# A minibinder against a flavin reductase-like protein

The target was a flavin reductase-like domain-containing protein from Eubacteriales, possibly a single domain of it: MKEINAEELKGNLIEMINKKWALVTAGDHEKANTMTVSWGSFGEFWSKPVITIYIRPQRYTKQFIDEQKEFSVCMLPEEYRKALTYCGRTSGKDVADKFAGAGLTLDFCGDVPVIKEAGITLICRKMCEGDIDPATFADPEEGAKVYPDKDYHRYYIAEIEKVLVPDEY

The starting design was a 78-residue minibinder: SVFDGEYDGNPEMYLEILIAYPEGKAELIARLKDLLANGTPEDIAATGKTREELEAALAQAIINKAAALKEIKIQLAQ

Co-folded model of the target and the binder:
Amino acid sequence: MKEINAEELKGNLIEMINKKWALVTAGDHEKANTMTVSWGSFGEFWSKPVITIYIRPQRYTKQFIDEQKEFSVCMLPEEYRKALTYCGRTSGKDVADKFAGAGLTLDFCGDVPVIKEAGITLICRKMCEGDIDPATFADPEEGAKVYPDKDYHRYYIAEIEKVLVPDEY
Amino acid sequence: SVFDGEYDGNPEMYLEILIAYPEGKAELIARLKDLLANGTPEDIAATGKTREELEAALAQAIINKAAALKEIKIQLAQ
Repeated sequence: MKEINAEELKGNLIEMINKKWALVTAGDHEKANTMTVSWGSFGEFWSKPVITIYIRPQRYTKQFIDEQKEFSVCMLPEEYRKALTYCGRTSGKDVADKFAGAGLTLDFCGDVPVIKEAGITLICRKMCEGDIDPATFADPEEGAKVYPDKDYHRYYIAEIEKVLVPDEY
Repeated sequence: SVFDGEYDGNPEMYLEILIAYPEGKAELIARLKDLLANGTPEDIAATGKTREELEAALAQAIINKAAALKEIKIQLAQ
């Protein structure tokens, strides 16, 4: 693994998040948890490269994200697709070791939990967060279809502090 | 929804997870039957698939559920 600048990321970032998915991992050395995401955005905000993630209120990983200043976003090689479906299907509150259950290895970059098997790892620092407000939906009917249970996401805008990629990237 | 899980709520991801697991296959079958029986043309269009494609998906989902249950029984016997 080698470190690159975020501007050196290759490929279509929309296709990468939406079709290849990612694991959002948060916590500390005592306990960490992970979840699968396919919605997100990449950009520039406050003169920093950023990722925005969206977390529903009932996700077990959310308490770990809320308690920490940093989290990781990991994109895995295609051979790990079943690990991604497992992590998306299974709540970490229901299993003793979600990483082992997924066939994944918990590792750390400094104090930030990461997935050892990841091809791309983003180390992210929270900058700004807020709850999606249904009163602001431009199309209330479209919004109602996304949230039939009114479980509006919380968004987290985070600086991409470090990008780790394979040595031959 | 059949499970809470830890995904972001993307319907395409939900569908892929349902296909991957036996209880998810049952929910997929039930959802496809309801859509084909009771869905409006707008409901069908929202899937991005034709009625014929959804009928084929239902037939395949029934086959996949039977195969998945058989494989799980083999693994549990080991």

The binder's N-terminal loop and first helix lay across a site that included the target's strand around Thr36, loops bearing Trp21, Ser38 and Arg59, and a helical stretch through Gly88 and Arg89. Each variant was made from the best design so far, the parent, and compared with it. All structures and binding outcomes here were computed, not measured.

## 1. E6L

With E6L, the predicted interaction was severely undermined, and no reliable pose emerged. The binder's Glu6 had hydrogen-bonded to the target's Asn33, Thr61 and nearby backbone, and paired with Lys98. Leucine's side chain can do none of this, which probably left a polar pocket unsatisfied.

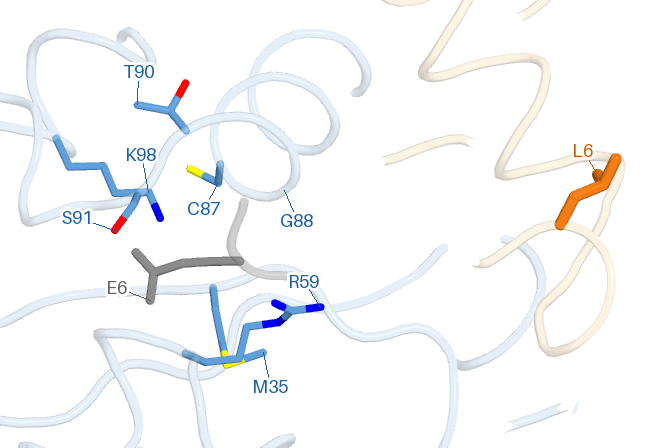
E6L laid onto the parent's pose near target Met35, Arg59 and Lys98, with the old side chain gray, the new one orange and target residues blue. Throughout, dashed lines are the polar contacts of just the one model drawn; the text goes by what most predictions agree on, which may be fewer bonds.

## 2. E16M

E16M was predicted to destabilize the complex greatly, leaving its geometry uncertain. Glu16, on the binder's first helix, had rested against target Trp21 and formed a salt bridge with Arg81. Methionine could plausibly pack there, but it cannot replace the charge.

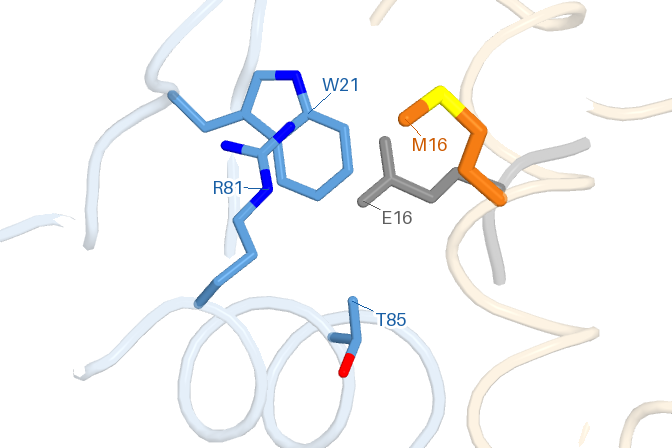
E16M with target Trp21, Arg81 and Thr85.

## 3. E6Q, D8E and E16K

Carrying E6Q, D8E and E16K, the binder was expected to bind far less readily, and could not be placed with confidence. Position 6 lost its charge, and position 16 turned positive where it had faced target Arg81. The binder's Asp8, which had hydrogen-bonded to target Ser38 and Trp39, was lengthened. The swaps' separate effects could not be read.

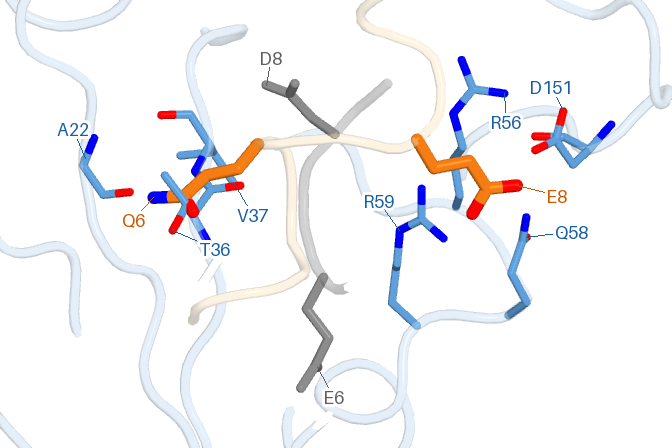
E6Q and D8E laid onto the parent's pose near target Thr36, Arg56 and Arg59.

## 4. E6H, Y7T and E12V

For the variant with E6H, Y7T and E12V, modelled association was strongly disfavored, with no dependable pose. It gave up the carboxylates that had paired binder Glu6 with target Lys98 and binder Glu12 with target Lys19. It also shrank Tyr7, which had lain against target Gly88. Any of these could have contributed.

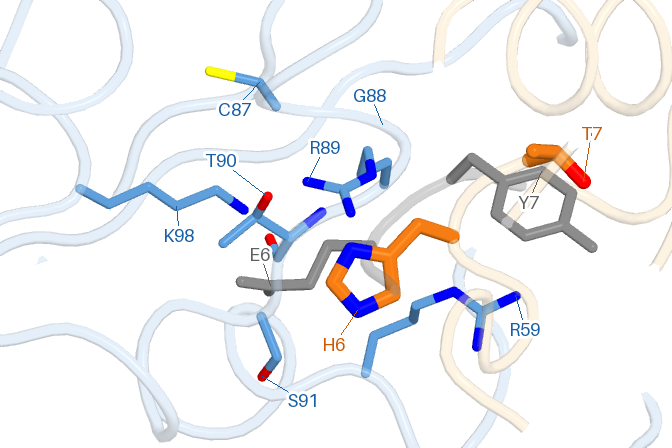
E6H and Y7T near target Arg59, Gly88 and Lys98.

## 5. G5F

Predicted binding after G5F was better than the parent's. Gly5, in the binder's loop, had only grazed the target, whereas phenylalanine packed against target Arg89, whose long, flat-ended side chain suits an aromatic ring. The neighboring binder Asp4 traded its backbone bond to target Arg59 for one to Ser91 and a salt bridge with Lys93. Added packing and a repositioned loop may both have helped. This variant became the parent.

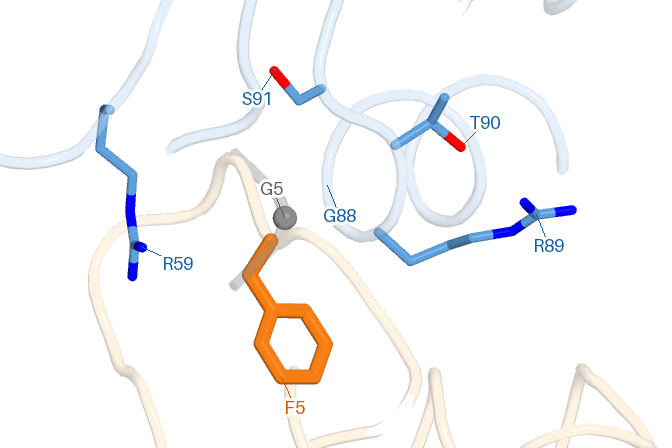
G5F with target Arg59, Arg89 and Ser91.

## 6. D8E, N10S and D43E

Next came D8E, N10S and D43E, which together greatly enhanced computed binding. Where the binder's Asp8 had engaged target Val37, Ser38 and Trp39, the longer Glu8 formed salt bridges with Arg56 and Arg59, hydrogen-bonded to His153, and packed against Met35 and Ile55. Its backbone paired with that of target Thr36 and Ser38.

Binder Ser10 held target Ser38 through its backbone, without Asn10's packing on Trp39. In the second helix, Glu43 lost the salt bridge Asp43 had made with target Lys145. Glu8's reach into a basic pocket is an attractive explanation, but no variant isolated it, and D8E had also been part of variant 3. All three swaps were carried forward.

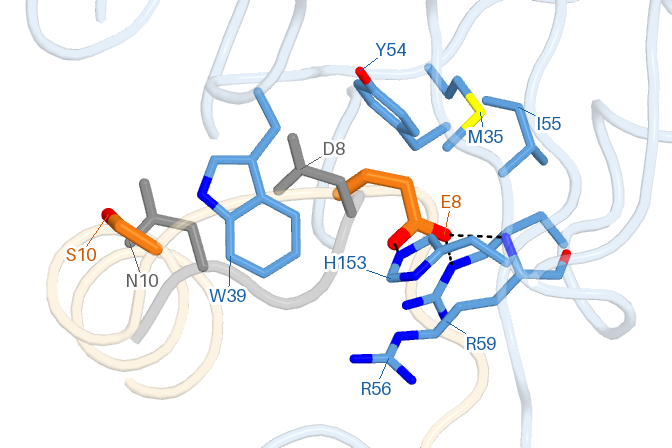
D8E and N10S with target Trp39, Arg56, Arg59 and His153.

## 7. S1D, Y7W and G24K

With S1D, Y7W and G24K, the predicted interaction was weakened. At the binder's tip, Asp1 lost Ser1's backbone bond to target Asp149, while Trp7 kept Tyr7's backbone bond to target Arg59. Lys24 put a positive charge near target Arg89, which glycine had hardly reached. Repulsion there is plausible, though untested on its own.

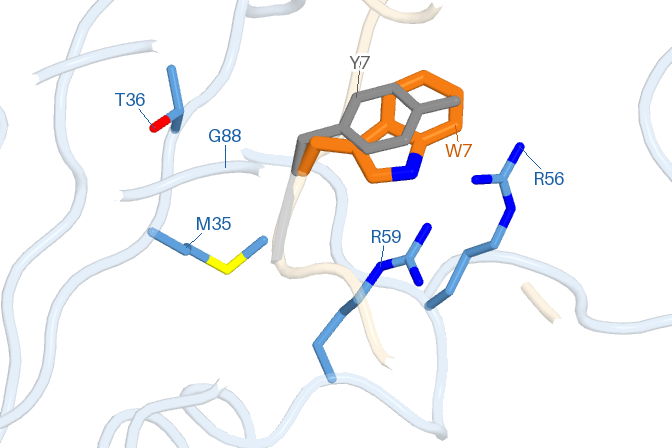
Y7W with target Thr36, Arg59 and Gly88.

## 8. I17V

I17V sharply destabilized the modelled complex. Ile17, on the binder's first helix, had packed against target Thr85, Gly88 and Arg89; valine no longer reached Thr85. The salt bridge between binder Glu27 and target Arg89 also disappeared, suggesting that one methyl group helped seat the helix.

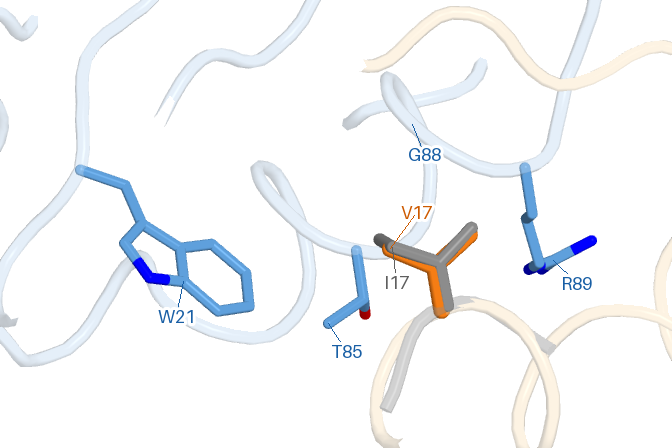
I17V with target Thr85, Gly88 and Arg89.

## 9. Y7Q

With Y7Q, the binder was predicted to engage the target much less readily. Gln7 kept the backbone bond to target Arg59 and added packing on Gly88, while binder Glu6 lost its contact with Gly88 and binder Ala20 its bond to Arg89. These modest shifts do not explain so large a drop.

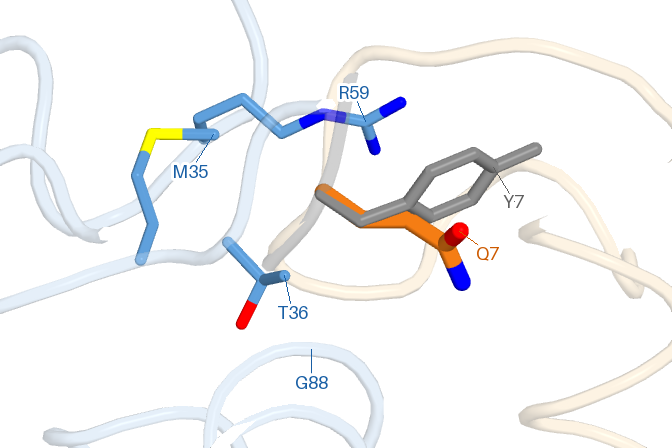
Y7Q with target Thr36, Arg59 and Gly88.

## 10. E16M

For E16M on the current parent, predicted association was heavily disfavored, again without a trustworthy pose. The binder's Glu16 had still been touching target Trp21 and pairing with Arg81. The swaps acquired since variant 2 apparently did not make that charge dispensable.

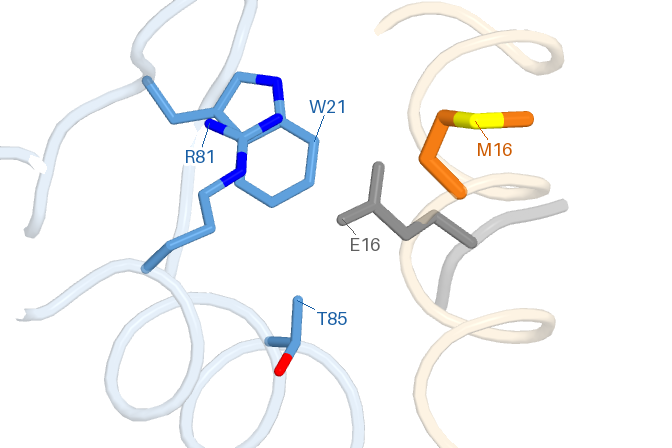
E16M beside target Trp21, Arg81 and Thr85.

## 11. A20S

Computed binding after A20S was far worse than the parent's. The binder's Ala20 had hydrogen-bonded to target Arg89 through its backbone; serine bonded through its side chain instead. Further along the helix, binder Lys25 lost its salt bridge with target Asp94. The hydroxyl may have shifted the helix, and serine is also a poorer helix former than alanine.

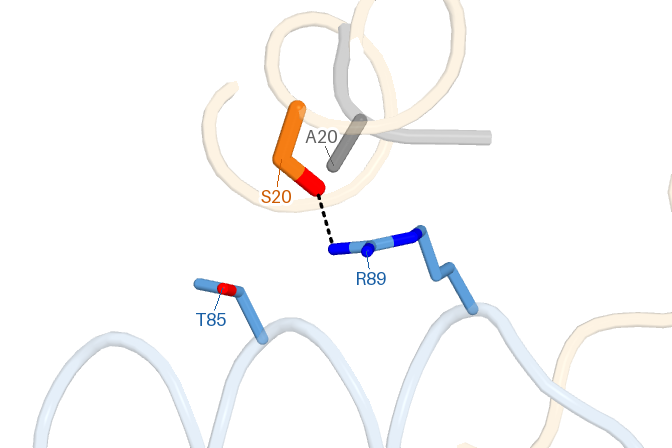
A20S with target Thr85 and Arg89.

## 12. L28E

The swap L28E diminished predicted binding. Leu28, in the binder's first helix, had packed against target Asp94, but glutamate made no lasting contact. Binder Ile17 also slipped off target Thr85. An acid is probably a poor substitute for nonpolar packing beside another acid.

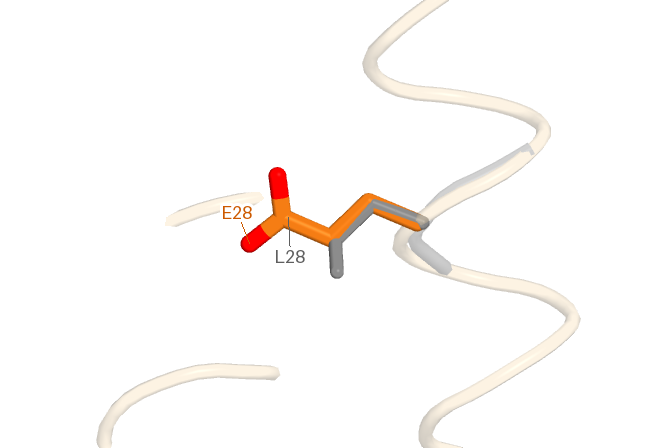
L28E, with the parent laid onto the variant's pose and no target residue near enough to draw.

## 13. M13F

With M13F, the modelled interaction was badly undermined and the pose became uncertain. The binder's Met13 had nestled against target Trp21, Thr36, Val37 and Ser38. Phenylalanine is also hydrophobic, but its rigid ring probably could not fit where the flexible methionine had.

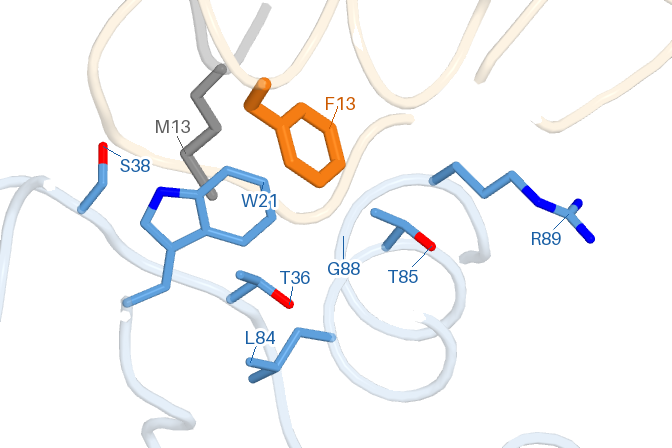
M13F with target Trp21, Thr36 and Ser38.

## 14. E6D, Y7F and L28G

Together, E6D, Y7F and L28G were predicted to destabilize the complex markedly. Binder Asp6 kept Glu6's hydrogen bonds and reached target Asn33 and Lys98, but exchanged its packing on Arg59, Tyr60, Gly88 and Ser91 for contact with Met35. Phe7 kept the backbone bond to target Arg59 and added packing on Thr36 and Gly88. Gly28 lost leucine's contact with target Asp94 and may have loosened the helix. No single swap could be blamed.

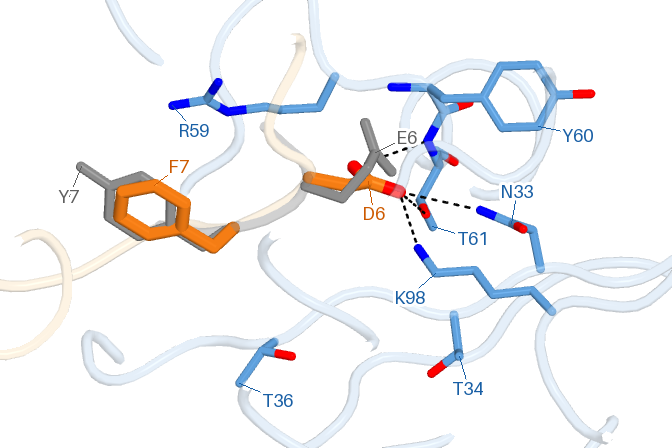
E6D and Y7F with target Asn33, Thr36, Thr61 and Lys98.

## 15. E6W

Bearing E6W, the binder was expected to bind far less readily, and no credible pose was found. Its Glu6 had hydrogen-bonded to target Thr61 and the backbone of Tyr60 and Thr61. A bulky indole cannot accept those bonds and probably crowded the pocket.

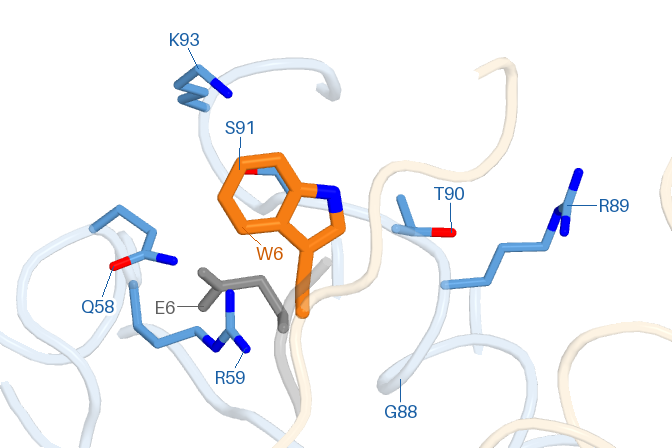
E6W near target Arg59, Gly88 and Ser91.

## 16. S1N, E6T and A20N

For S1N, E6T and A20N together, predicted association was strongly disfavored, with the binder's placement unresolved. Binder Ser1 and Ala20 had made backbone bonds to target Asp149 and Arg89, respectively. Threonine lacks Glu6's reach and charge, which could have been enough, but the three effects were inseparable.

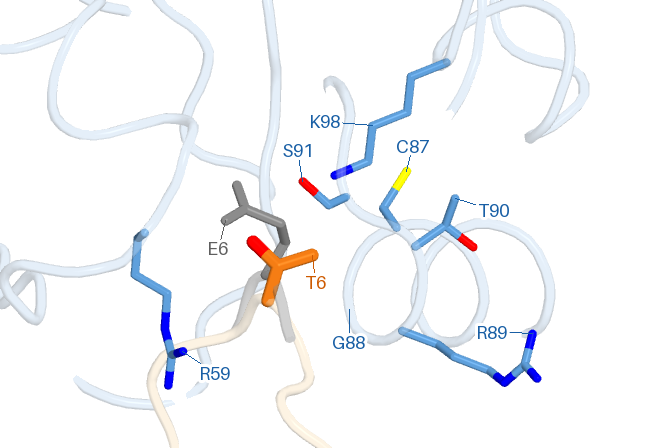
E6T near target Arg59, Gly88 and Lys98.

## The final design and what this target wants

The best design was variant 6, carrying G5F, D8E, N10S and D43E. It had a confidently modelled interface and was predicted to bind far better than the start: SVFDFEYEGSPEMYLEILIAYPEGKAELIARLKDLLANGTPEEIAATGKTREELEAALAQAIINKAAALKEIKIQLAQ

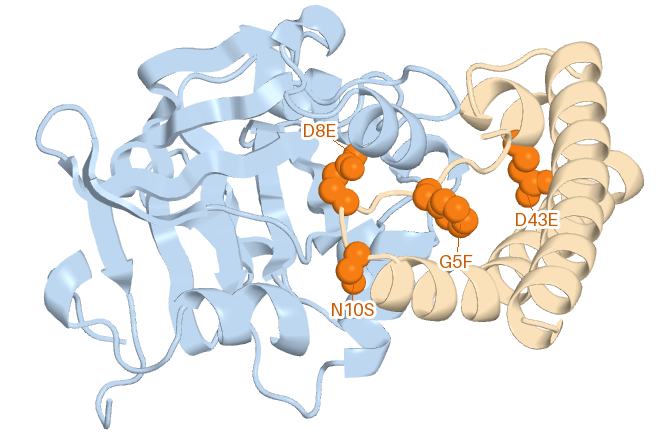
The final complex, with the target pale blue, the binder pale orange and the side chains that differ from the start as orange spheres.

The predictions favored a binder loop that pairs with the target's backbone and presents acidic side chains: Glu6 toward target Tyr60 and Thr61, and Glu8 toward Arg56, Arg59 and His153. Every variant that replaced Glu6 fared much worse, while the case for Glu8 rested on its contacts and a combined swap. Phenylalanine was preferred to glycine at binder position 5, although its packing on target Arg89 was not steady in the final model. Tyrosine was preferred to glutamine at position 7, for unclear reasons.

Along the binder's first helix, the predictions favored flexible Met13 beside target Trp21, acidic Glu16 facing Arg81, Ile17 reaching Thr85, small nonpolar Ala20 by Arg89, and Leu28 against Asp94. They argued against removing the charge at positions 6 and 16, putting a rigid ring at 13, trimming 17, or making 20 or 28 polar, and more tentatively against adding positive charge beside target Arg89.